User: How can an antibody grip a site where greasy aromatic rings lie among acidic and polar side chains that prefer water? The target is a bacterial sensory transduction regulator from Prevotellaceae.

Target: MAFIEKLEEYLKKEGYLPEMTEFGLQFKSENLDFLSFRDDQDELFLNLFFPQIFEVTEENRQDVLVAIDKANTEVKVAKSSVRFNNAVWVGVEMLLSETYDLGDIVPRALNMMKYYRDVFYHAYAETPSGKAAIEAAQQAEKK

Starting Fv: VH: QVQLVQSGAEVKKPGSSVKVSCKASGGTFTNYFIHWVRQAPGQGLEWIGRIDPKSGKTNYNQKFKGRATITADKSTSTAYMELSSLRSEDTAVYYCARIGEGGEYIFEYWGQGTLVTVSS VL: QIQLTQSPSSLSASVGDRVTITCSASSSISFYYWYQQKPGKAPKAWIYYASNLVSGVPSRFSGSGSGTDYTLTISSLQPEDFATYYCQQKGFRVTTFGGGTKVEIK

In silico complex, binder last:
């Protein structure tokens, strides 16, 4: 049984309602989307992703990269980068021993990625682009 | 080398059904979804649906739900798409497609296409 | 149902021109791709993940965009670039193609 199918079985038993796709598994935790990509060439490798937490544009790219660096420094295990479709993705990628226990890993990894997103948002809010976006939103509320 | 070879052209009357085949070779059939895409003359590409050959699970474009049926036969490495209640606007080239192995998830492999002509 | 709006539907340009094609979609977790199709042939994989060239695609092609708005650009149009280009949005269960952009050489 391939690792991705073992992960699917674990997620089903824990009530996550995973769906197998061409990419691998998609599932929700607390109404947030998570992915694990299929890699049948490596049965002792876990990948989990919290996709597309932030859009990257030409205008915000430098400030996004600053926020990524700050969040990568502050948060253990969960890291982000600009990936697919020019968006920020948070991931946990790890080597497994033969005696891995998904119950010890998956819930902690999901929580670390959710925490990472909050740290990233805070770091971005302190950049010039983030301050400008907050200011623009406050002006719109004043009518 | 991965190849998708489709069945030959068909001429059908309105109200009938057509079943197009797509035989896969050069890879592991059950590891990849088979997609079906059509193209009416002078028109764009239109996704019909897909099947996971391992589980038999399908997903369809809502436009074709109820008329299209996609199946797979693991023993012959062949996927099928059947379209019922044919109309003249179903005249098109029908393609099967599969992603490549490299994690890009783009349709790298396409069948040669099957022309289905619906006329009275 | 996600609609994928591609524009223009056709264009005519001279060799050497810069050509830009756009593709707009509703927001969701999705991957964005481009295909080139010449008459009488199946589509060819061209750009994956919005901006990465498939191996063998000339460097005059580029892709960009994020969120719901994506572009394909040919920096200096060549005669062999006469084709129809399709964007594609792939979600977890379903996929959608844009209407296509036919590029004609003057």
């Amino acid at each position: 049984m391939a690792f991705i199918e073992k992960l699917e079985e674990y997620l089903k038993k824990e009530g996550y309602l995973p769906e197998m796709t061409e990419f691998g598994l998609q599932f929700k935790s607390e109404n947030l989307d998570f992915l694990s990509f299929r890699d049948d060439q490596d049965e002792l490798f876990l990948n989990l992703f919290f996709p597309q937490i932030f859009e990257v544009t030409e205008e915000n790219r430098q400030d996004v990269l600053v926020a990524i660096d700050k969040a990568n420094t502050e948060v253990k295990v969960a890291k982000s980068s600009v990936r697919f479709n020019n968006a920020v993705w948070v991931g946990v990628e790890m080597l497994l021993s033969e005696t891995y226990d998904l119950g010890d890993i998956v819930p902690r990894a999901l929580n670390m990625m959710k925490y990472y997103r909050d740290v990233f948002y805070h770091a971005y809010a302190e950049t010039p682009s983030g301050k400008a976006a907050i200011e623009a939103a406050q002006q719109a509320e004043k009518k | 080398q991965v190849q998708l070879v489709q069945s030959g052209a068909e001429v059908k009357k309105p109200g009938s059904s057509v079943k197009v085949s797509c035989k896969a070779s050069g890879g592991t059939f059950t590891n990849y979804f088979i997609h079906w895409v059509r193209q009416a003359p002078g028109q764009g590409l239109e996704w019909i649906g897909r099947i996971d050959p391992k589980s038999g699970k399908t997903n369809y474009n809502q436009k074709f739900k109820g008329r299209a049926t996609i199946t797979a036969d693991k023993s012959t490495s062949t996927a099928y798409m059947e379209l019922s209640s044919l109309r003249s606007e179903d005249t098109a080239v029908y393609y099967c497609a599969r992603i490549g192995e490299g994690g890009e998830y783009i349709f790298e492999y396409w069948g040669q296409g099957t022309l289905v002509t619906v006329s009275s | 149902q996600i609609q994928l709006t591609q524009s223009p539907s056709s264009l005519s340009a001279s060799v050497g021109d810069r050509v830009t094609i756009t593709c707009s979609a509703s927001s969701s977790i999705s991957f964005y791709y481009w295909y080139q199709q010449k008459p009488g042939k199946a589509p060819k994989a061209w750009i994956y993940y919005a901006s990465n060239l498939v191996s063998g695609v000339p460097s005059r092609f580029s892709g960009s965009g994020s969120g719901t708005d994506y572009t394909l650009t040919i920096s200096s149009l060549q005669p062999e670039d006469f084709a129809t280009y399709y964007c594609q949005q792939k979600g977890f269960r379903v996929t959608t193609f844009g209407g296509g952009t036919k590029v004609e050489i003057k």

Expert: It must cover nonpolar surface while leaving polar groups a partner or access to water. All structures and binding outcomes here are computed predictions, not measurements. Numbering is sequential along each chain; antibody residues are marked VH or VL, and the rest are the target's.

User: What does VL Ser30→Leu do in CDR-L1?

Expert: Predicted binding is greatly improved, making this the best design so far. Serine offers only a backbone hydrogen bond to Asn85. Leucine keeps it and also lies against Phe23 and Trp89, probably shielding their rings from water.

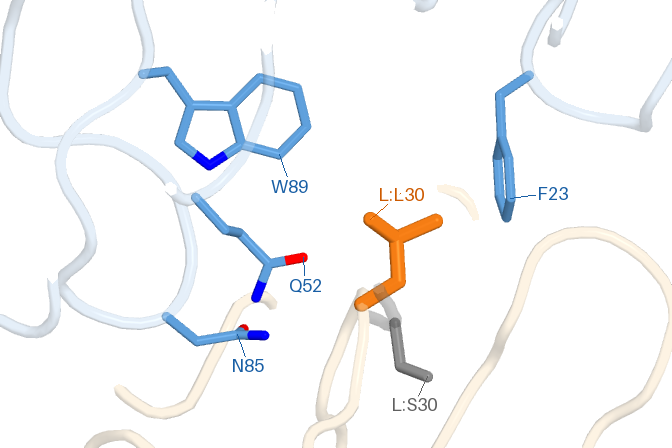
VL Ser30→Leu, old side chain gray and new orange, with target Phe23, Asn85 and Trp89 in blue. Here and below, any dashes link polar atoms that lie close in one sampled model; the text goes by what most predictions agree on, which may be fewer bonds.

User: From there, VL Leu30→Phe?

Expert: This mutant is predicted to bind more weakly, so leucine stays. The backbone bond survives, but phenylalanine meets Pro51 and Gln52 instead of Phe23 and Trp89, and VL Phe31 also loses Trp89. Shape seems to matter alongside greasiness.

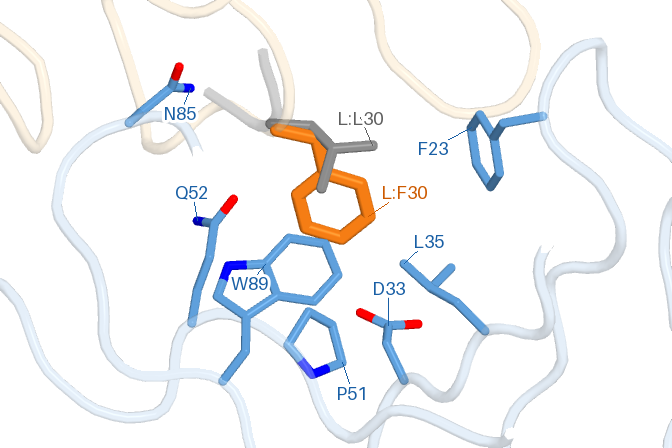
VL Leu30→Phe, with target Phe23, Pro51, Gln52 and Trp89.

User: What about VH Arg50→Pro + VL Ala50→Arg, in each chain's second CDR?

Expert: Predicted binding is reduced, and both are dropped. The VH position has no steady target contact either way. In VL, arginine rests on Asn86 where alanine touched Asn85, and VL Gly65 loses its backbone bond to Asn86. Either swap could be responsible.

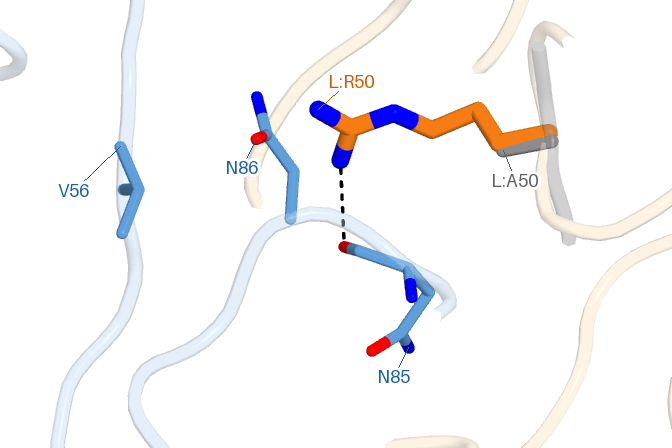
VL Ala50→Arg, with target Val56, Asn85 and Asn86.

User: And VH Glu108→Asp + VL Ile29→Val?

Expert: The pair is predicted to bind more tightly and is carried forward. Each side chain loses a carbon. The CDR-H3 acid still lacks steady target contact, and valine in CDR-L1 keeps the backbone bond to Gln52, so the contacts don't explain the gain.

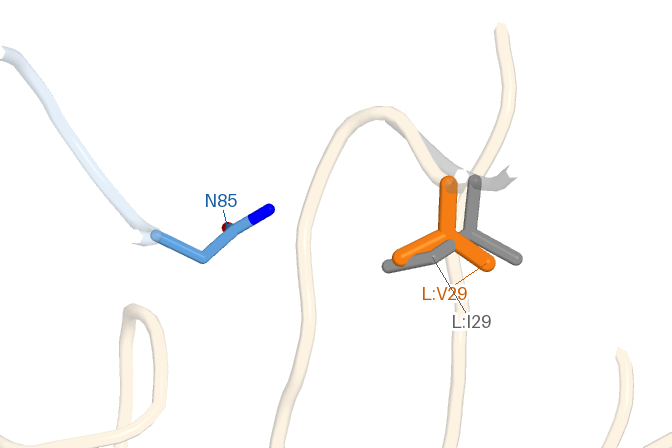
VL Ile29→Val, with target Asn85.

User: How does VH Tyr105→His + VL Tyr32→Phe fare?

Expert: Predicted binding is essentially unchanged, and the pair is not kept. Histidine's ring in CDR-H3 covers Phe23 and Phe37 as tyrosine's did. The CDR-L1 bond to Asn85 uses the backbone, so it needs no hydroxyl.

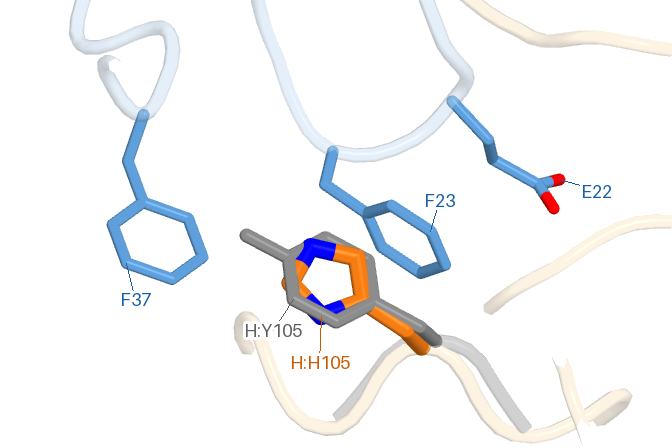
VH Tyr105→His, with target Glu22, Phe23 and Phe37.

User: VH Tyr105→Asn + VL Tyr32→Leu + VL Tyr49→Val?

Expert: Predicted binding is sharply reduced, so the tyrosines stay. VH Tyr105 covers Phe23 and Phe37, VL Tyr32 bonds to Asn85, and VL Tyr49 in CDR-L2 meets Phe84. Removing these rings plausibly costs packing, but the mutant cannot be placed reliably on the target, and no single swap can be blamed.

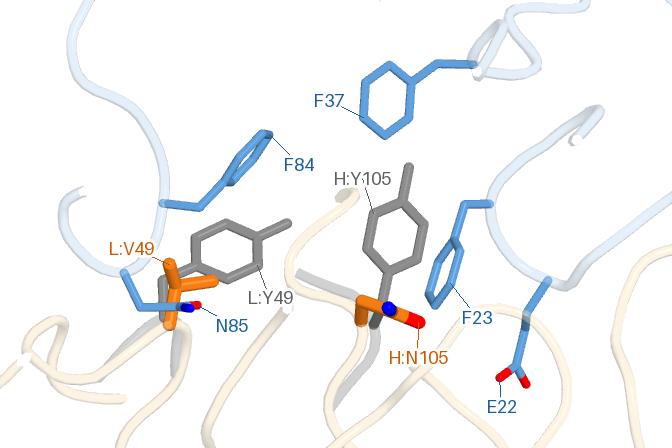
VH Tyr105→Asn + VL Tyr49→Val laid onto the earlier design's pose, with target Phe23, Phe37 and Phe84.

User: What happens with VH Asp52→Asn + VL Tyr32→Phe + VL Phe92→Trp?

Expert: Predicted binding is improved, and this becomes the best design so far. In CDR-L3, phenylalanine reached Gln26 and Asp33; tryptophan's broader ring adds Thr21, Phe23, Leu35 and Pro51. VL Phe32 keeps the backbone bond, while VH Asn52 in CDR-H2 only grazes Met20. The wider packing may help, though the swaps are not separated here.

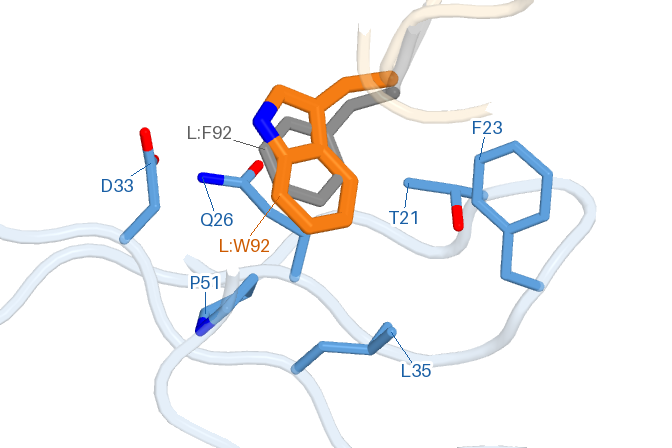
VL Phe92→Trp, with target Thr21, Phe23, Gln26, Asp33, Leu35 and Pro51.

User: And VH Asn59→Asp + VL Tyr49→Lys + VL Gly91→Asn?

Expert: This mutant is predicted to bind far more weakly and is set aside. In CDR-H2, a neutral amide brushing Glu19 becomes an acid that may repel it. Lysine still meets Phe84, but without an aromatic face, and VL Asn91 in CDR-L3 skims Phe23 as glycine did. Their shares of the loss are unknown.

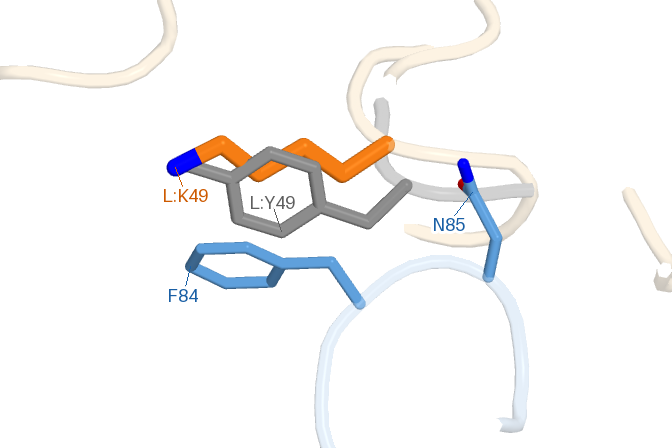
VL Tyr49→Lys, with target Phe84 and Asn85.

User: What of VH Phe33→Lys + VH Ile99→Arg, in CDR-H1 and CDR-H3?

Expert: Predicted binding is reduced, so neither is kept. Lysine still touches Glu22 but trades packing against Thr21 for a hydrogen bond to its backbone. Arginine loses isoleucine's contact with Glu22. VH Arg50 gains a salt bridge to Glu22, while VH Lys54 loses one to Glu5. Added positive charge apparently fails to repay the lost packing.

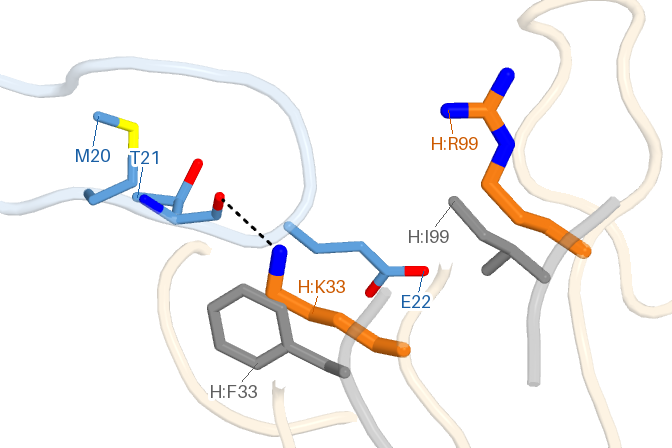
VH Phe33→Lys + VH Ile99→Arg, with target Met20, Thr21 and Glu22.

User: VL Leu30→Ser + VL Phe32→Leu + VL Trp92→Asn?

Expert: Predicted binding falls steeply, and the mutant is discarded. No reliable bound arrangement emerges, so its contacts are unknown. The replaced leucine and tryptophan both covered Phe23, which suggests that too much nonpolar surface is removed.

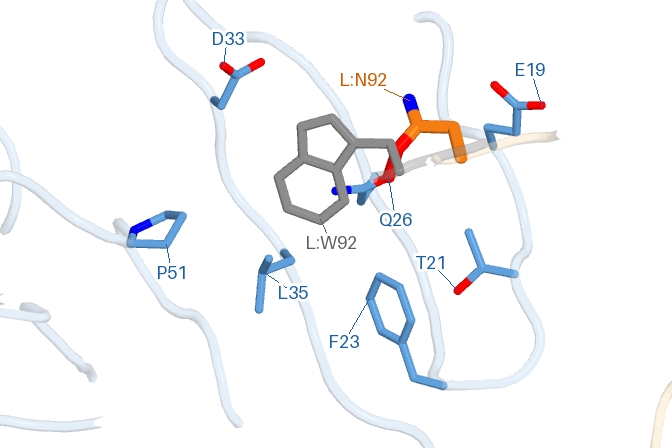
VL Trp92→Asn, with target Thr21, Phe23, Gln26, Leu35 and Pro51.

User: How about VL Trp92→Tyr alone?

Expert: Predicted binding is about the same, and tryptophan stays. Tyrosine reaches all the same partners except Pro51, so another large ring appears to serve.

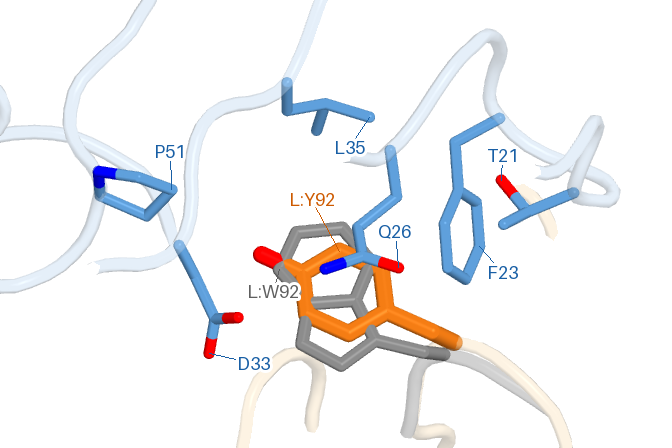
VL Trp92→Tyr, with target Thr21, Phe23, Gln26, Asp33, Leu35 and Pro51.

User: And VL Val94→Thr, in CDR-L3?

Expert: It leaves predicted binding effectively unchanged, so valine remains. Neither residue steadily touches the target. VH Lys57 loses its salt bridge to Glu19, which suggests that this pairing is dispensable.

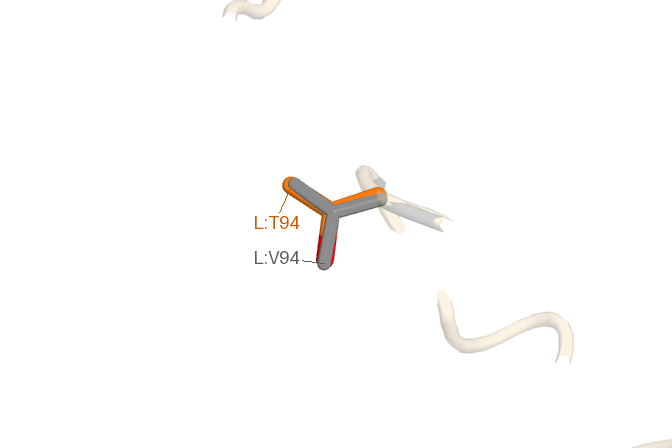
VL Val94→Thr, with no target residue close enough to draw.

User: What does VH Phe33→Asn do?

Expert: The mutant is predicted to bind much more weakly, so phenylalanine is retained. Asparagine touches Glu22 but no longer Thr21. A broad ring probably covers the carbon atoms of these polar residues better than a small amide can.

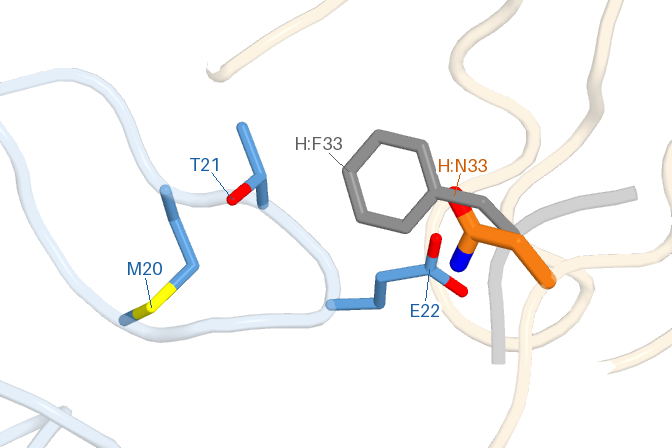
VH Phe33→Asn, with target Met20, Thr21 and Glu22.

User: VL Leu30→Ser by itself?

Expert: Predicted binding is greatly reduced, and leucine stays. Serine merely brushes Gln52 and Asn85, giving up Phe23 and Trp89. VL Phe31 also loses Trp89, VL Lys90 loses Phe23 and VL Trp92 loses Thr21, so leucine may help seat both loops.

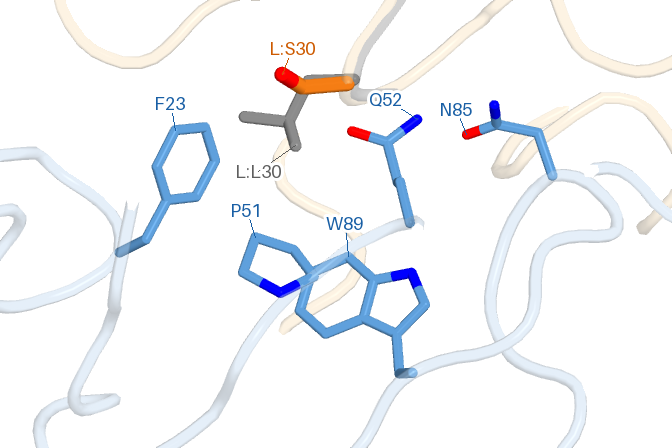
VL Leu30→Ser, with target Phe23, Gln52, Asn85 and Trp89.

User: And its neighbor, VL Phe31→Asn?

Expert: Weaker binding is predicted, and the swap is dropped. Phenylalanine spans Phe23, Phe84 and Trp89, whereas asparagine reaches only Phe23. VL Leu30 also loses Trp89 and its bond to Asn85. The amide seems too small and polar for this aromatic cluster.

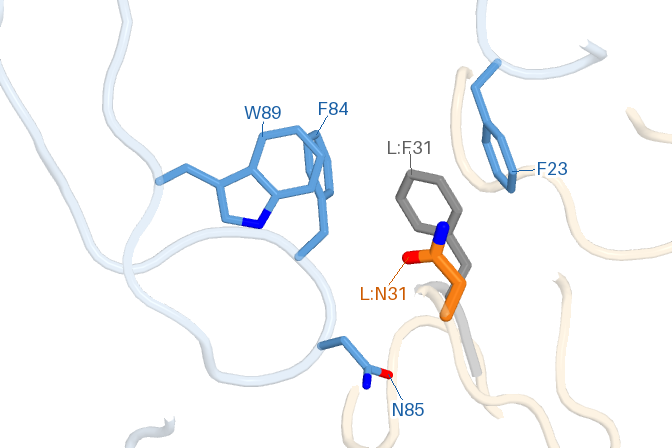
VL Phe31→Asn, with target Phe23, Phe84, Asn85 and Trp89.

User: Which design ranks highest overall?

Expert: The one carrying VH Asp52→Asn + VH Glu108→Asp + VL Ile29→Val + VL Ser30→Leu + VL Tyr32→Phe + VL Phe92→Trp, which is predicted to bind far more tightly than the start.

Its sequence: VH: QVQLVQSGAEVKKPGSSVKVSCKASGGTFTNYFIHWVRQAPGQGLEWIGRINPKSGKTNYNQKFKGRATITADKSTSTAYMELSSLRSEDTAVYYCARIGEGGEYIFDYWGQGTLVTVSS VL: QIQLTQSPSSLSASVGDRVTITCSASSSVLFFYWYQQKPGKAPKAWIYYASNLVSGVPSRFSGSGSGTDYTLTISSLQPEDFATYYCQQKGWRVTTFGGGTKVEIK

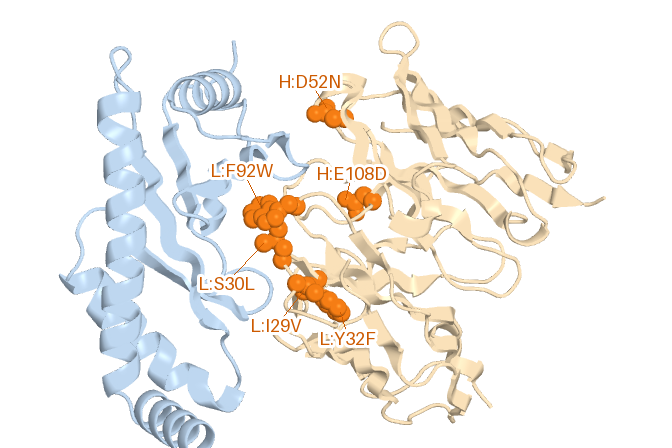
The whole final complex, target pale blue and binder pale orange, with side chains that differ from the start as orange spheres.

User: What does this target want from a binder?

Expert: The predictions favor nonpolar cover over Phe23, Phe84 and Trp89, from leucine at VL 30 and phenylalanine at VL 31, plus phenylalanine at VH 33 over Thr21 and Glu22. Single swaps support each of these. Tryptophan or tyrosine suits VL 92, while rings at VH 105 and VL 49 look useful on the weaker evidence of combined swaps. Around this core, the favored design makes backbone hydrogen bonds to Gln52, Asn85 and Asn86, and pairs VL Lys90 with Glu22 and VL Arg93 with Glu19.

The predictions disfavor small polar residues at the main packing positions, and phenylalanine at VL 30. More tentatively, they argue against placing an acid beside Glu19 or trading nonpolar packing for positive charge, even on this acidic surface.